Mutating a minibinder against a Pediococcus Rgg/GadR/MutR family transcriptional regulator

Target sequence: MVLSKTIAKIRKEKNLTVNDLIRDNMSKSSYNRFAAGKADIHSHYFIELLKRLHVTLTELEYIDRGYVPKDINIYLSRIKKFFNKRDANALKGIIKILESEYSKIHNTEYQHLIGLCEILIARLNHYKLDMNQNILYRYLINTSSWTRYEIILFNNSLFYIEPETLSILLSNALKHVHELDDLNPQVVEEFRLLSNAIISLLYQQEPTLALYYISKLEEFQVKEEHVYERILLLFFKGIRKKLEGYSEIEYNKEFNKLYFILDVLQMEEQKRIFKNAIAKL

Starting binder sequence: SEFDSMSREEQLRVMRDKLEAYLDDEEYDSKTYEEKLRMYRMAVNDPWGFSFLMALKKFFGDDDQ

Folding the sequences together gives this model.
């Protein structure tokens, strides 16, 4: 199916005639063959149909799937579940499933997910993976321009990647992620990526690298609508001062602001999580 | 919303499916329906913020890793 029946469905649901939709864009006969699934159309006609229907390609595909997630999201959720259960054998089972799917369709997405499973299995079994042989790492480091796909894969792996490898991938990601924030201004992807990387480095006891990336995070000009990011900056500023050897009075100035804001916003569970983390850092 | 129109049984299944990436069965089962619902809505409405908080809890909580 080339999404043609879903386009026709949406047109009817929005009470548009064929002529309302296609007006000087394409012939009615070409539209009717496309809508019936009997012919493809040129990409610029397809894009114009989406514009006139006021739907994105992502929305169209979601509707076409019957309002269910993409396969990658289903696999990512299952991989996270088995990792959280510390079930390396189940992750090996996922690898076998992904290998079978790849042999059928040859979608490289399955190979990249296998690479993720390998990283997670190595973490569970406490051995060092040769990242230069890992399919996911090779894809990420050799991809010259990142879009949202690479960022998703990296975010799902970054807590489990050793600091040297993490720093290499993060440096590459930061070259490209900035442009993506313009596309989706409600989400500051670069800030969130850095935040996760800093936590991974702190957990892995790399405070020097963590301090470097905290300084990068503090350079962001965070806008007024980015309330969550502003709250996180209080946390990271306090952590930076603590790691730099400031007195308890000095670094607690930042943490006390954080606690006050969380109290006013009635975020008691979040406050408890931050307090516990700060006590261990 | 689609979630709010579900039966309680369907809601519980959907919440478990979403939260099992972050909670093991013992931890999930120890929570009340209202606690599960709050976590579910955090995970759905701000998945990055929720993921960050769960990472803090997992890696820097009181429990040994």
């Amino acid at each position: 199916m080339v999404l043609s029946k879903t386009i026709a469905k949406i047109r009817k649901e929005k009470n548009l005639t064929v002529n309302d939709l296609i007006r000087d864009n394409m012939s009615k006969s070409s539209y009717n063959r496309f809508a019936a699934g009997k012919a493809d159309i040129h990409s610029h006609y397809f894009i114009e149909l989406l514009k006139r229907l006021h739907v994105t390609l992502t929305e169209l595909e979601y509707i076409d799937r019957g309002y269910v997630p993409k396969d990658i999201n289903i696999y990512l959720s299952r991989i996270k579940k088995f990792f959280n259960k510390r079930d390396a054998n189940a992750l090996k089972g996922i690898i076998k499933i992904l290998e079978s799917e790849y042999s059928k369709i040859h979608n490289t997405e399955y190979q990249h997910l296998i690479g993720l499973c390998e990283i997670l299995i190595a973490r569970l079994n406490h051995y060092k993976l040769d990242m230069n042989q890992n399919i996911l790492y090779r894809y990420l480091i050799n991809t010259s321009s990142w879009t949202r796909y690479e960022i998703i894969l990296f975010n799902n792996s970054l807590f489990y990647i050793e600091p040297e490898t993490l720093s290499i991938l993060l440096s590459n990601a930061l070259k490209h992620v900035h442009e993506l924030d313009d596309l989706n201004p409600q989400v500051v992807e670069e800030f969130r990526l850095l935040s996760n990387a800093i936590i991974s480095l702190l957990y892995q006891q790399e405070p020097t690298l963590a301090l470097y990336y905290i300084s990068k995070l503090e350079e962001f000009q965070v806008k007024e609508e980015h309330v969550y990011e502003r709250i996180l900056l209080l946390f990271f500023k306090g952590i930076r001062k603590k790691l730099e050897g400031y007195s308890e009075i000095e670094y607690n100035k930042e943490f006390n602001k954080l606690y006050f804001i969380l109290d006013v916003l009635q975020m008691e569970e979040q406050k408890r999580i931050f307090k516990n983390a700060i006590a261990k850092l | 919303s689609e979630f709010d129109s579900m039966s309680r049984e369907e809601q519980l299944r959907v919440m478990r499916d979403k939260l099992e990436a972050y909670l093991d069965d013992e931890e999930y089962d120890s929570k009340t329906y209202e606690e599960k619902l709050r976590m579910y809505r955090m995970a759905v409405n701000d998945p990055w913020g929720f993921s960050f908080l769960m990472a803090l809890k997992k890696f820097f909580g009181d429990d040994d890793q």

All structures and binding effects here are computed, and confirming them would take experiments.

Step 1. The starting binder, the first reference, receives Y22->L and F60->V. Y22, in helix 1, grazes target K80 and N84, while F60, in helix 4, rests against target L202, Y203, A277 and L281. The variant is predicted to lose much of its affinity and is dropped. No reliable bound structure emerges. This binder may depend on the buried ring at 60, though the two mutations cannot be separated.

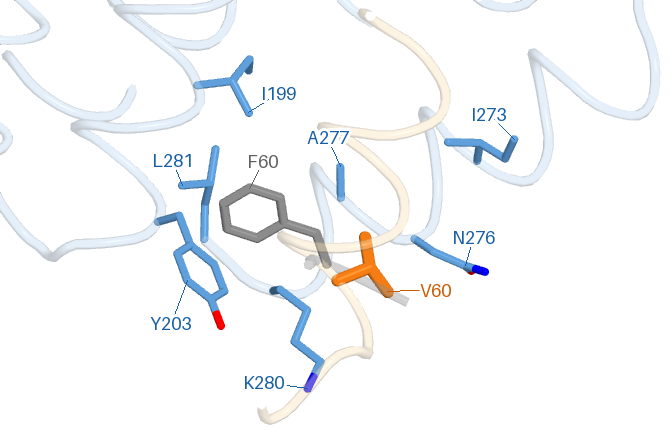
F60->V near target Y203, A277 and L281, with the old side chain gray, the new one orange and target residues blue. Only one of the repeated predictions is pictured each time, with dashes for its possible hydrogen bonds; the text follows the consensus of the predictions, so the two can differ.

Step 2. G49->W and L53->F both lie in helix 4. G49 makes a backbone hydrogen bond to target Y228, and L53 touches target Q270 and F274. Once they are made, the binder is expected to grip more tightly, and it becomes the reference. W49 covers target Y228, I231 and L232, F53 adds target I273, and binder D46 now hydrogen-bonds to target Y228. Together the rings probably bury more hydrophobic surface, outweighing the lost contacts of binder M42 with target Q270 and binder F52 with target F274.

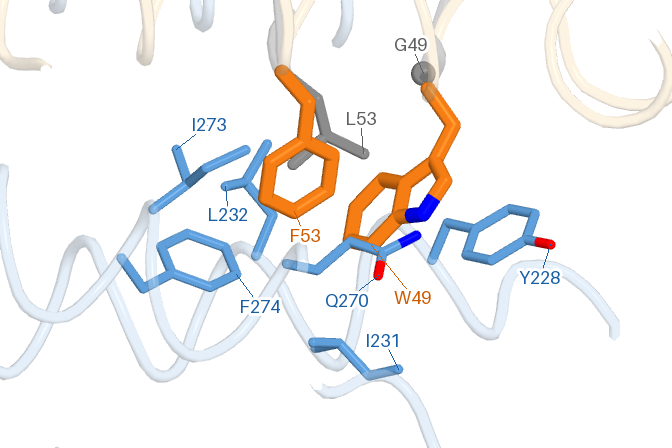
G49->W and L53->F with target Y228, I231, L232, Q270, I273 and F274.

Step 3. L56->A and F59->Q alter helix 4, where L56 nestles among target I199, I273, F274 and A277, and F59 meets target F159 and Y203. In the prediction, the pair appears to compromise binding severely and is discarded. Its placement is uncertain. Alanine likely leaves a cavity, and glutamine puts a polar amide against aromatic rings.

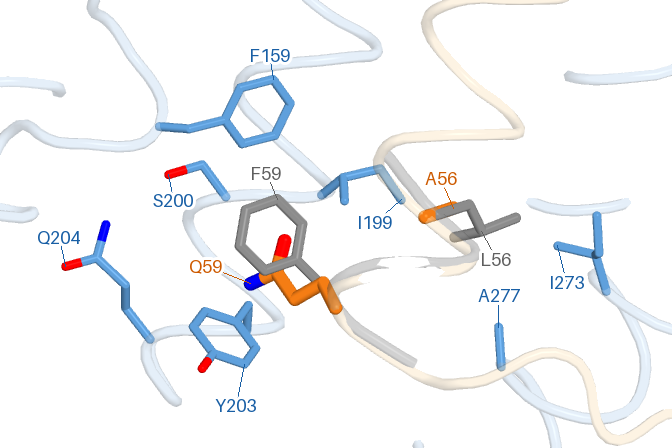
L56->A and F59->Q overlaid on the reference pose, near target F159, I199, Y203 and I273.

Step 4. D25->K reverses a helix 2 charge paired with target K85. D46->M replaces the loop residue that touches and hydrogen-bonds to target Y228. Predicted binding remains comparable, so the reference stays. K25 finds no lasting partner, and M46 lies against target Y228 without the hydrogen bond. Both polar links seem dispensable, perhaps because water competes for them.

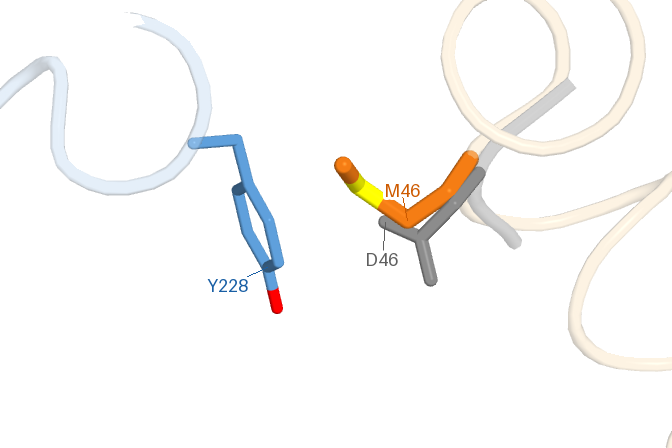
D46->M beside target Y228.

Step 5. K57->Y and F60->H change helix 4. K57 leans on target I273, and F60 contacts target L202, Y203, A277, K280 and L281. With both made, the modelled interaction is badly undermined, and neither is kept. The complex cannot be modelled with confidence. Histidine may be too polar for this largely hydrophobic site, or tyrosine may crowd position 57.

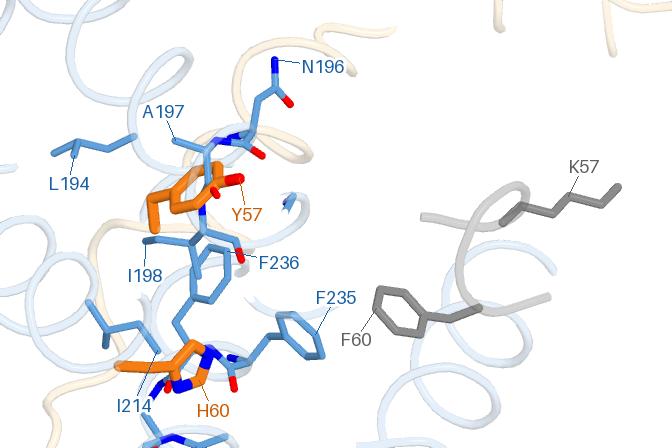
K57->Y and F60->H overlaid on the reference pose, with target N196, S200, F235 and F236 among the residues drawn.

Step 6. The mutations are D46->M, W48->I, F59->Y and F60->Y. D46 bonds to target Y228, W48 lies on target R192, E229 and L232, and F59 and F60 flank target Y203. This variant loses a great deal of predicted affinity and is set aside, without a dependable pose. M46 is tolerated in step 4, so suspicion falls on the missing tryptophan surface or the added hydroxyls.

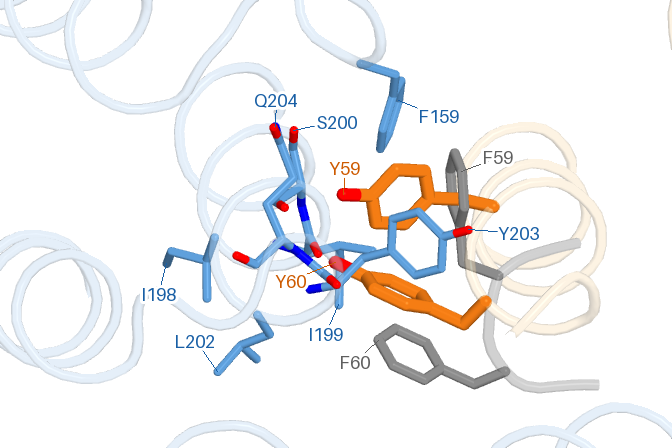
F59->Y and F60->Y overlaid on the reference pose, near target F159, I199, L202 and Y203.

Step 7. L23->I accompanies F60->Y. Loop residue L23 hydrogen-bonds through its backbone to target N84, and F60 sits between target Y203 and A277. The binder is expected to grip about as tightly as the reference, which stays. I23 retains the backbone bond, while Y60 keeps most of the packing and hydrogen-bonds to the target backbone at L202 and Y203. Those bonds may just repay the cost of burying a hydroxyl. Y60 alone is therefore unlikely to explain step 6.

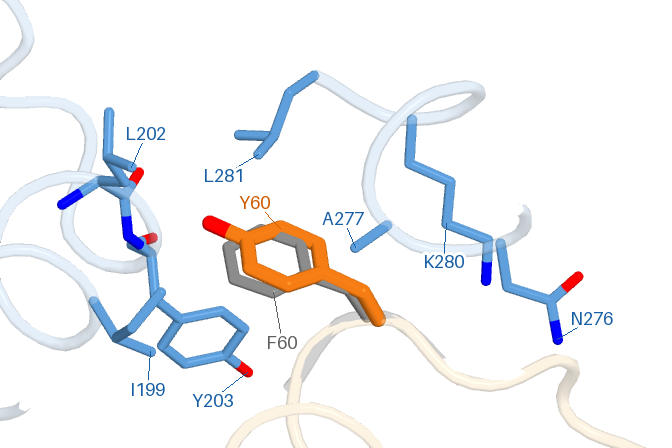
F60->Y among target L202, Y203, A277, K280 and L281.

Step 8. D24->A and S51->A join the reversions W49->G and F53->L. D24 brushes target N84, and S51 has no regular partner. W49 covers target Y228, I231 and L232, and F53 meets target Q270, I273 and F274. Computationally, the set appears to compromise binding heavily and is not kept. Neither alanine engages the target. L53 reaches the same residues as F53, but G49 offers only a backbone bond, and binder D46 leaves target Y228. Losing the tryptophan is the likeliest cause, although it is not isolated.

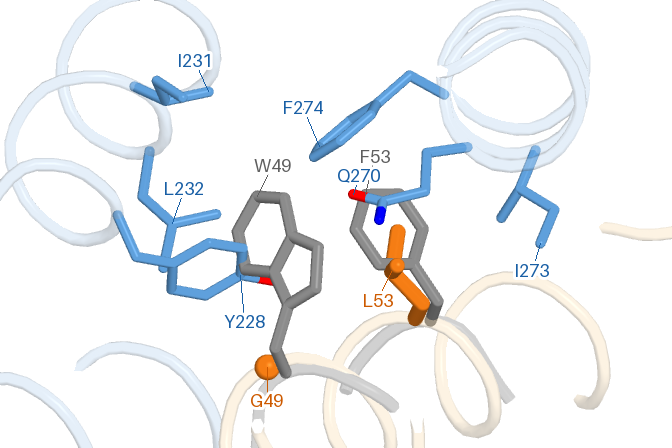
W49->G and F53->L with target Y228, I231, L232, Q270, I273 and F274.

Step 9. Y22->L and F60->V return, now alongside W49 and F53. Y22 skims target N84, and F60 spans target L202, Y203, A277, K280 and L281. Predicted binding improves, making this the reference. The binder shifts: L22 reaches target I273, binder L23 meets target E269, and V60 contacts target Y203, N276, A277 and K280. Binder E20 pairs with target K85, while binder F52 leaves target S195 and F236. The contrast with step 1 suggests that the rings at 49 and 53 anchor the helix well enough to permit a smaller residue at 60.

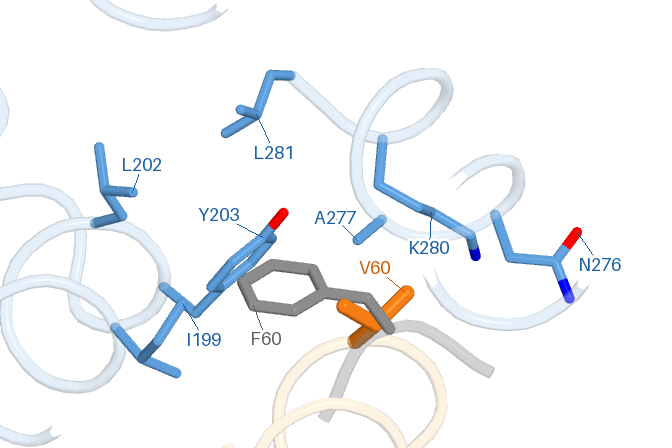
F60->V among target L202, Y203, N276, A277 and K280.

Step 10. Helix 4 receives W49->E, S51->G, F53->L and V60->F. W49 covers the target patch around I231, S51 makes no stable contact, F53 meets target Q270, I273 and F274, and V60 sits by target Y203 and A277. The computed interaction is deeply undermined, and the reference stands. No convincing complex forms in the model. Glutamate brings charge to a hydrophobic patch, and glycine may loosen the helix.

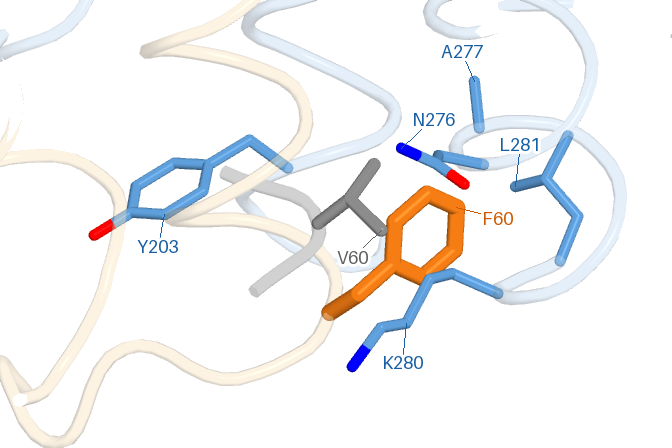
V60->F near target Y203, N276, A277, K280 and L281.

Step 11. Only W49->E and V60->F are made, replacing the residues on target Y228, I231 and L232 and on target Y203, N276, A277 and K280. The variant is predicted to lose affinity sharply and is dropped, again without a trustworthy pose. The other mutations of step 10 are thus unnecessary for such a loss. Since earlier references accommodate F60, E49 is the stronger suspect, though phenylalanine might fit the shifted pose poorly.

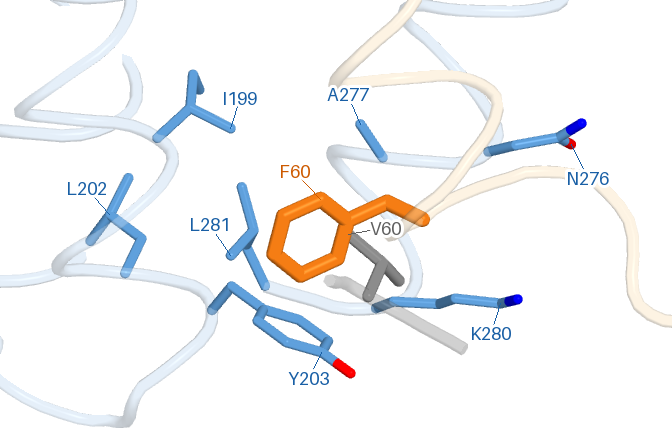
V60->F with target I199, L202, Y203, A277 and L281.

Step 12. F59->V and D64->S lie late in helix 4. F59 touches target F159 and Y203, while D64 has no consistent contact. The binder is expected to grip more loosely than the reference, which is retained. V59 keeps target Y203 but loses F159, S64 grazes target K280, and binder R38 leaves target Q266. Reduced packing may be responsible, or the removal of a negative charge near that lysine.

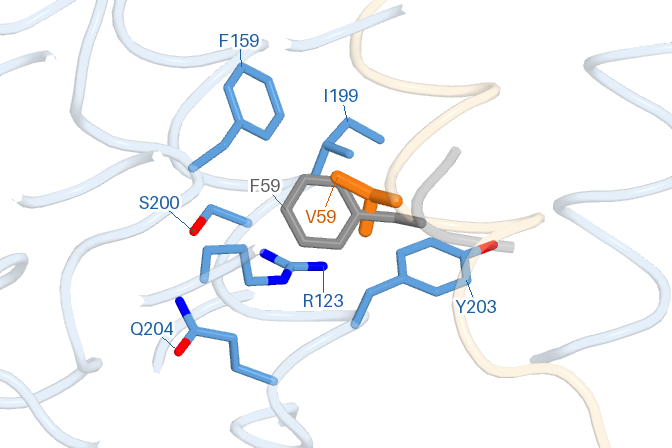
F59->V near target F159, I199 and Y203.

Step 13. E20->D, S51->A, K58->R and F59->V go in together. E20 forms a salt bridge with target K85, and S51 lacks a partner. K58 lies on target F83 near the like-charged R86, and F59 touches target F159 and Y203. In the model, the set appears to boost binding and becomes the reference. D20 only brushes target K85 and A51 makes no contact, but R58 adds a hydrogen bond to target N84. V59 now reaches target F159, I199 and Y203, binder F52 regains target S195 and F236, and binder L56 meets target F235. The helix probably seats better, perhaps helped by alanine's helical preference. Given step 12, valine's fit seems to depend on the accompanying mutations.

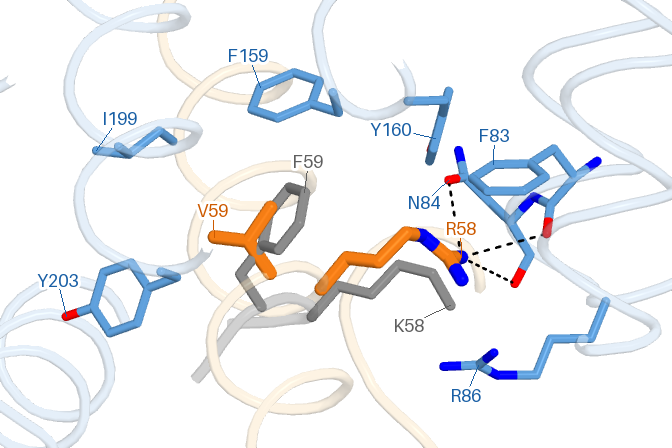
K58->R and F59->V with target F83, N84, R86, F159, I199 and Y203.

Step 14. The mutations are E27->Q, F53->Y, K57->E and D62->S. E27 sits near the like-charged target E269, F53 meets target Q270, I273 and F274, K57 touches target I273, and D62 pairs with target R123. Predicted binding deteriorates greatly, and none is kept. With no credible pose, the cause is unresolved. A buried hydroxyl at 53, new negative charge near target E269 or the lost salt bridge could each contribute.

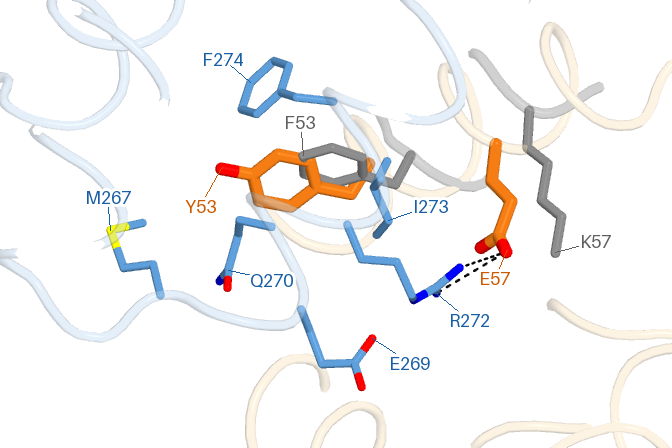
F53->Y and K57->E near target E269, Q270, R272, I273 and F274.

Step 15. E35->D, D46->H, F52->Y and D62->R are combined. E35, in helix 3, is near target E268, and D46 bonds to target Y228. F52 sits among target S195, I199, L232, F236 and F274, and D62 pairs with target R123. Once these are made, the predicted interaction is severely undermined, and the reference stays. The binder has no well-defined placement. The hydroxyl at 52 may not suit its hydrophobic pocket, and R62 would probably repel target R123.

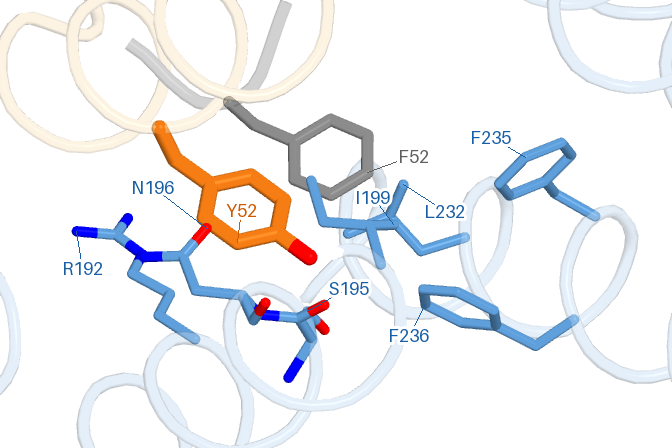
F52->Y overlaid on the reference pose, among target S195, I199, L232, F235 and F236.

The best design comes from step 13 and carries E20->D, Y22->L, G49->W, S51->A, L53->F, K58->R, F59->V and F60->V. Its interface is modelled confidently, and it is predicted to bind far better than the start.

Final binder sequence: SEFDSMSREEQLRVMRDKLDALLDDEEYDSKTYEEKLRMYRMAVNDPWWFAFFMALKRVVGDDDQ

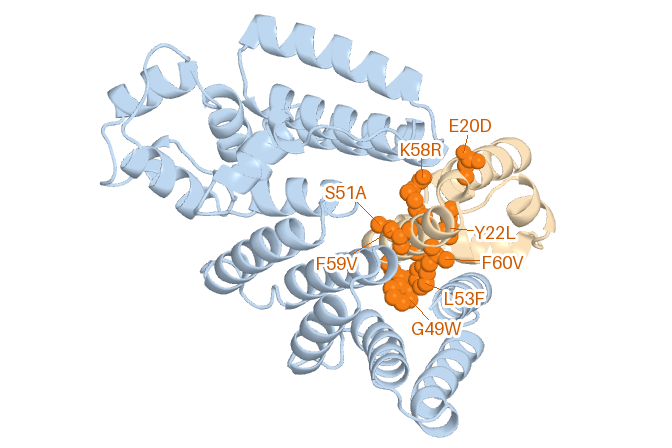
The final complex, with the target pale blue, the binder pale orange and side chains that differ from the start as orange spheres.

For this target, the predictions favor a hydrophobic face on binder helix 4. It has tryptophan at 49 over target Y228, I231 and L232, phenylalanines at 52 and 53 around target F274, and leucine at 56 between target I199 and I273. Binder W48 adds packing on target R192, and L22 on target I273. Valines suit 59 and 60, beside target Y203, but only in the right company: V60 with the rings at 49 and 53, and V59 with the other mutations of step 13.

At the rim, the favored design pairs binder R58 with target N84 and binder D62 with target R123, while the polar links at 25 and 46 appear optional. The predictions argue against glycine or glutamate at 49, alanine at 56, polar groups at 52, 53 or 59, histidine at 60 and loss of the acid at 62. Each warning comes from combined mutations, so no single substitution is established as the cause.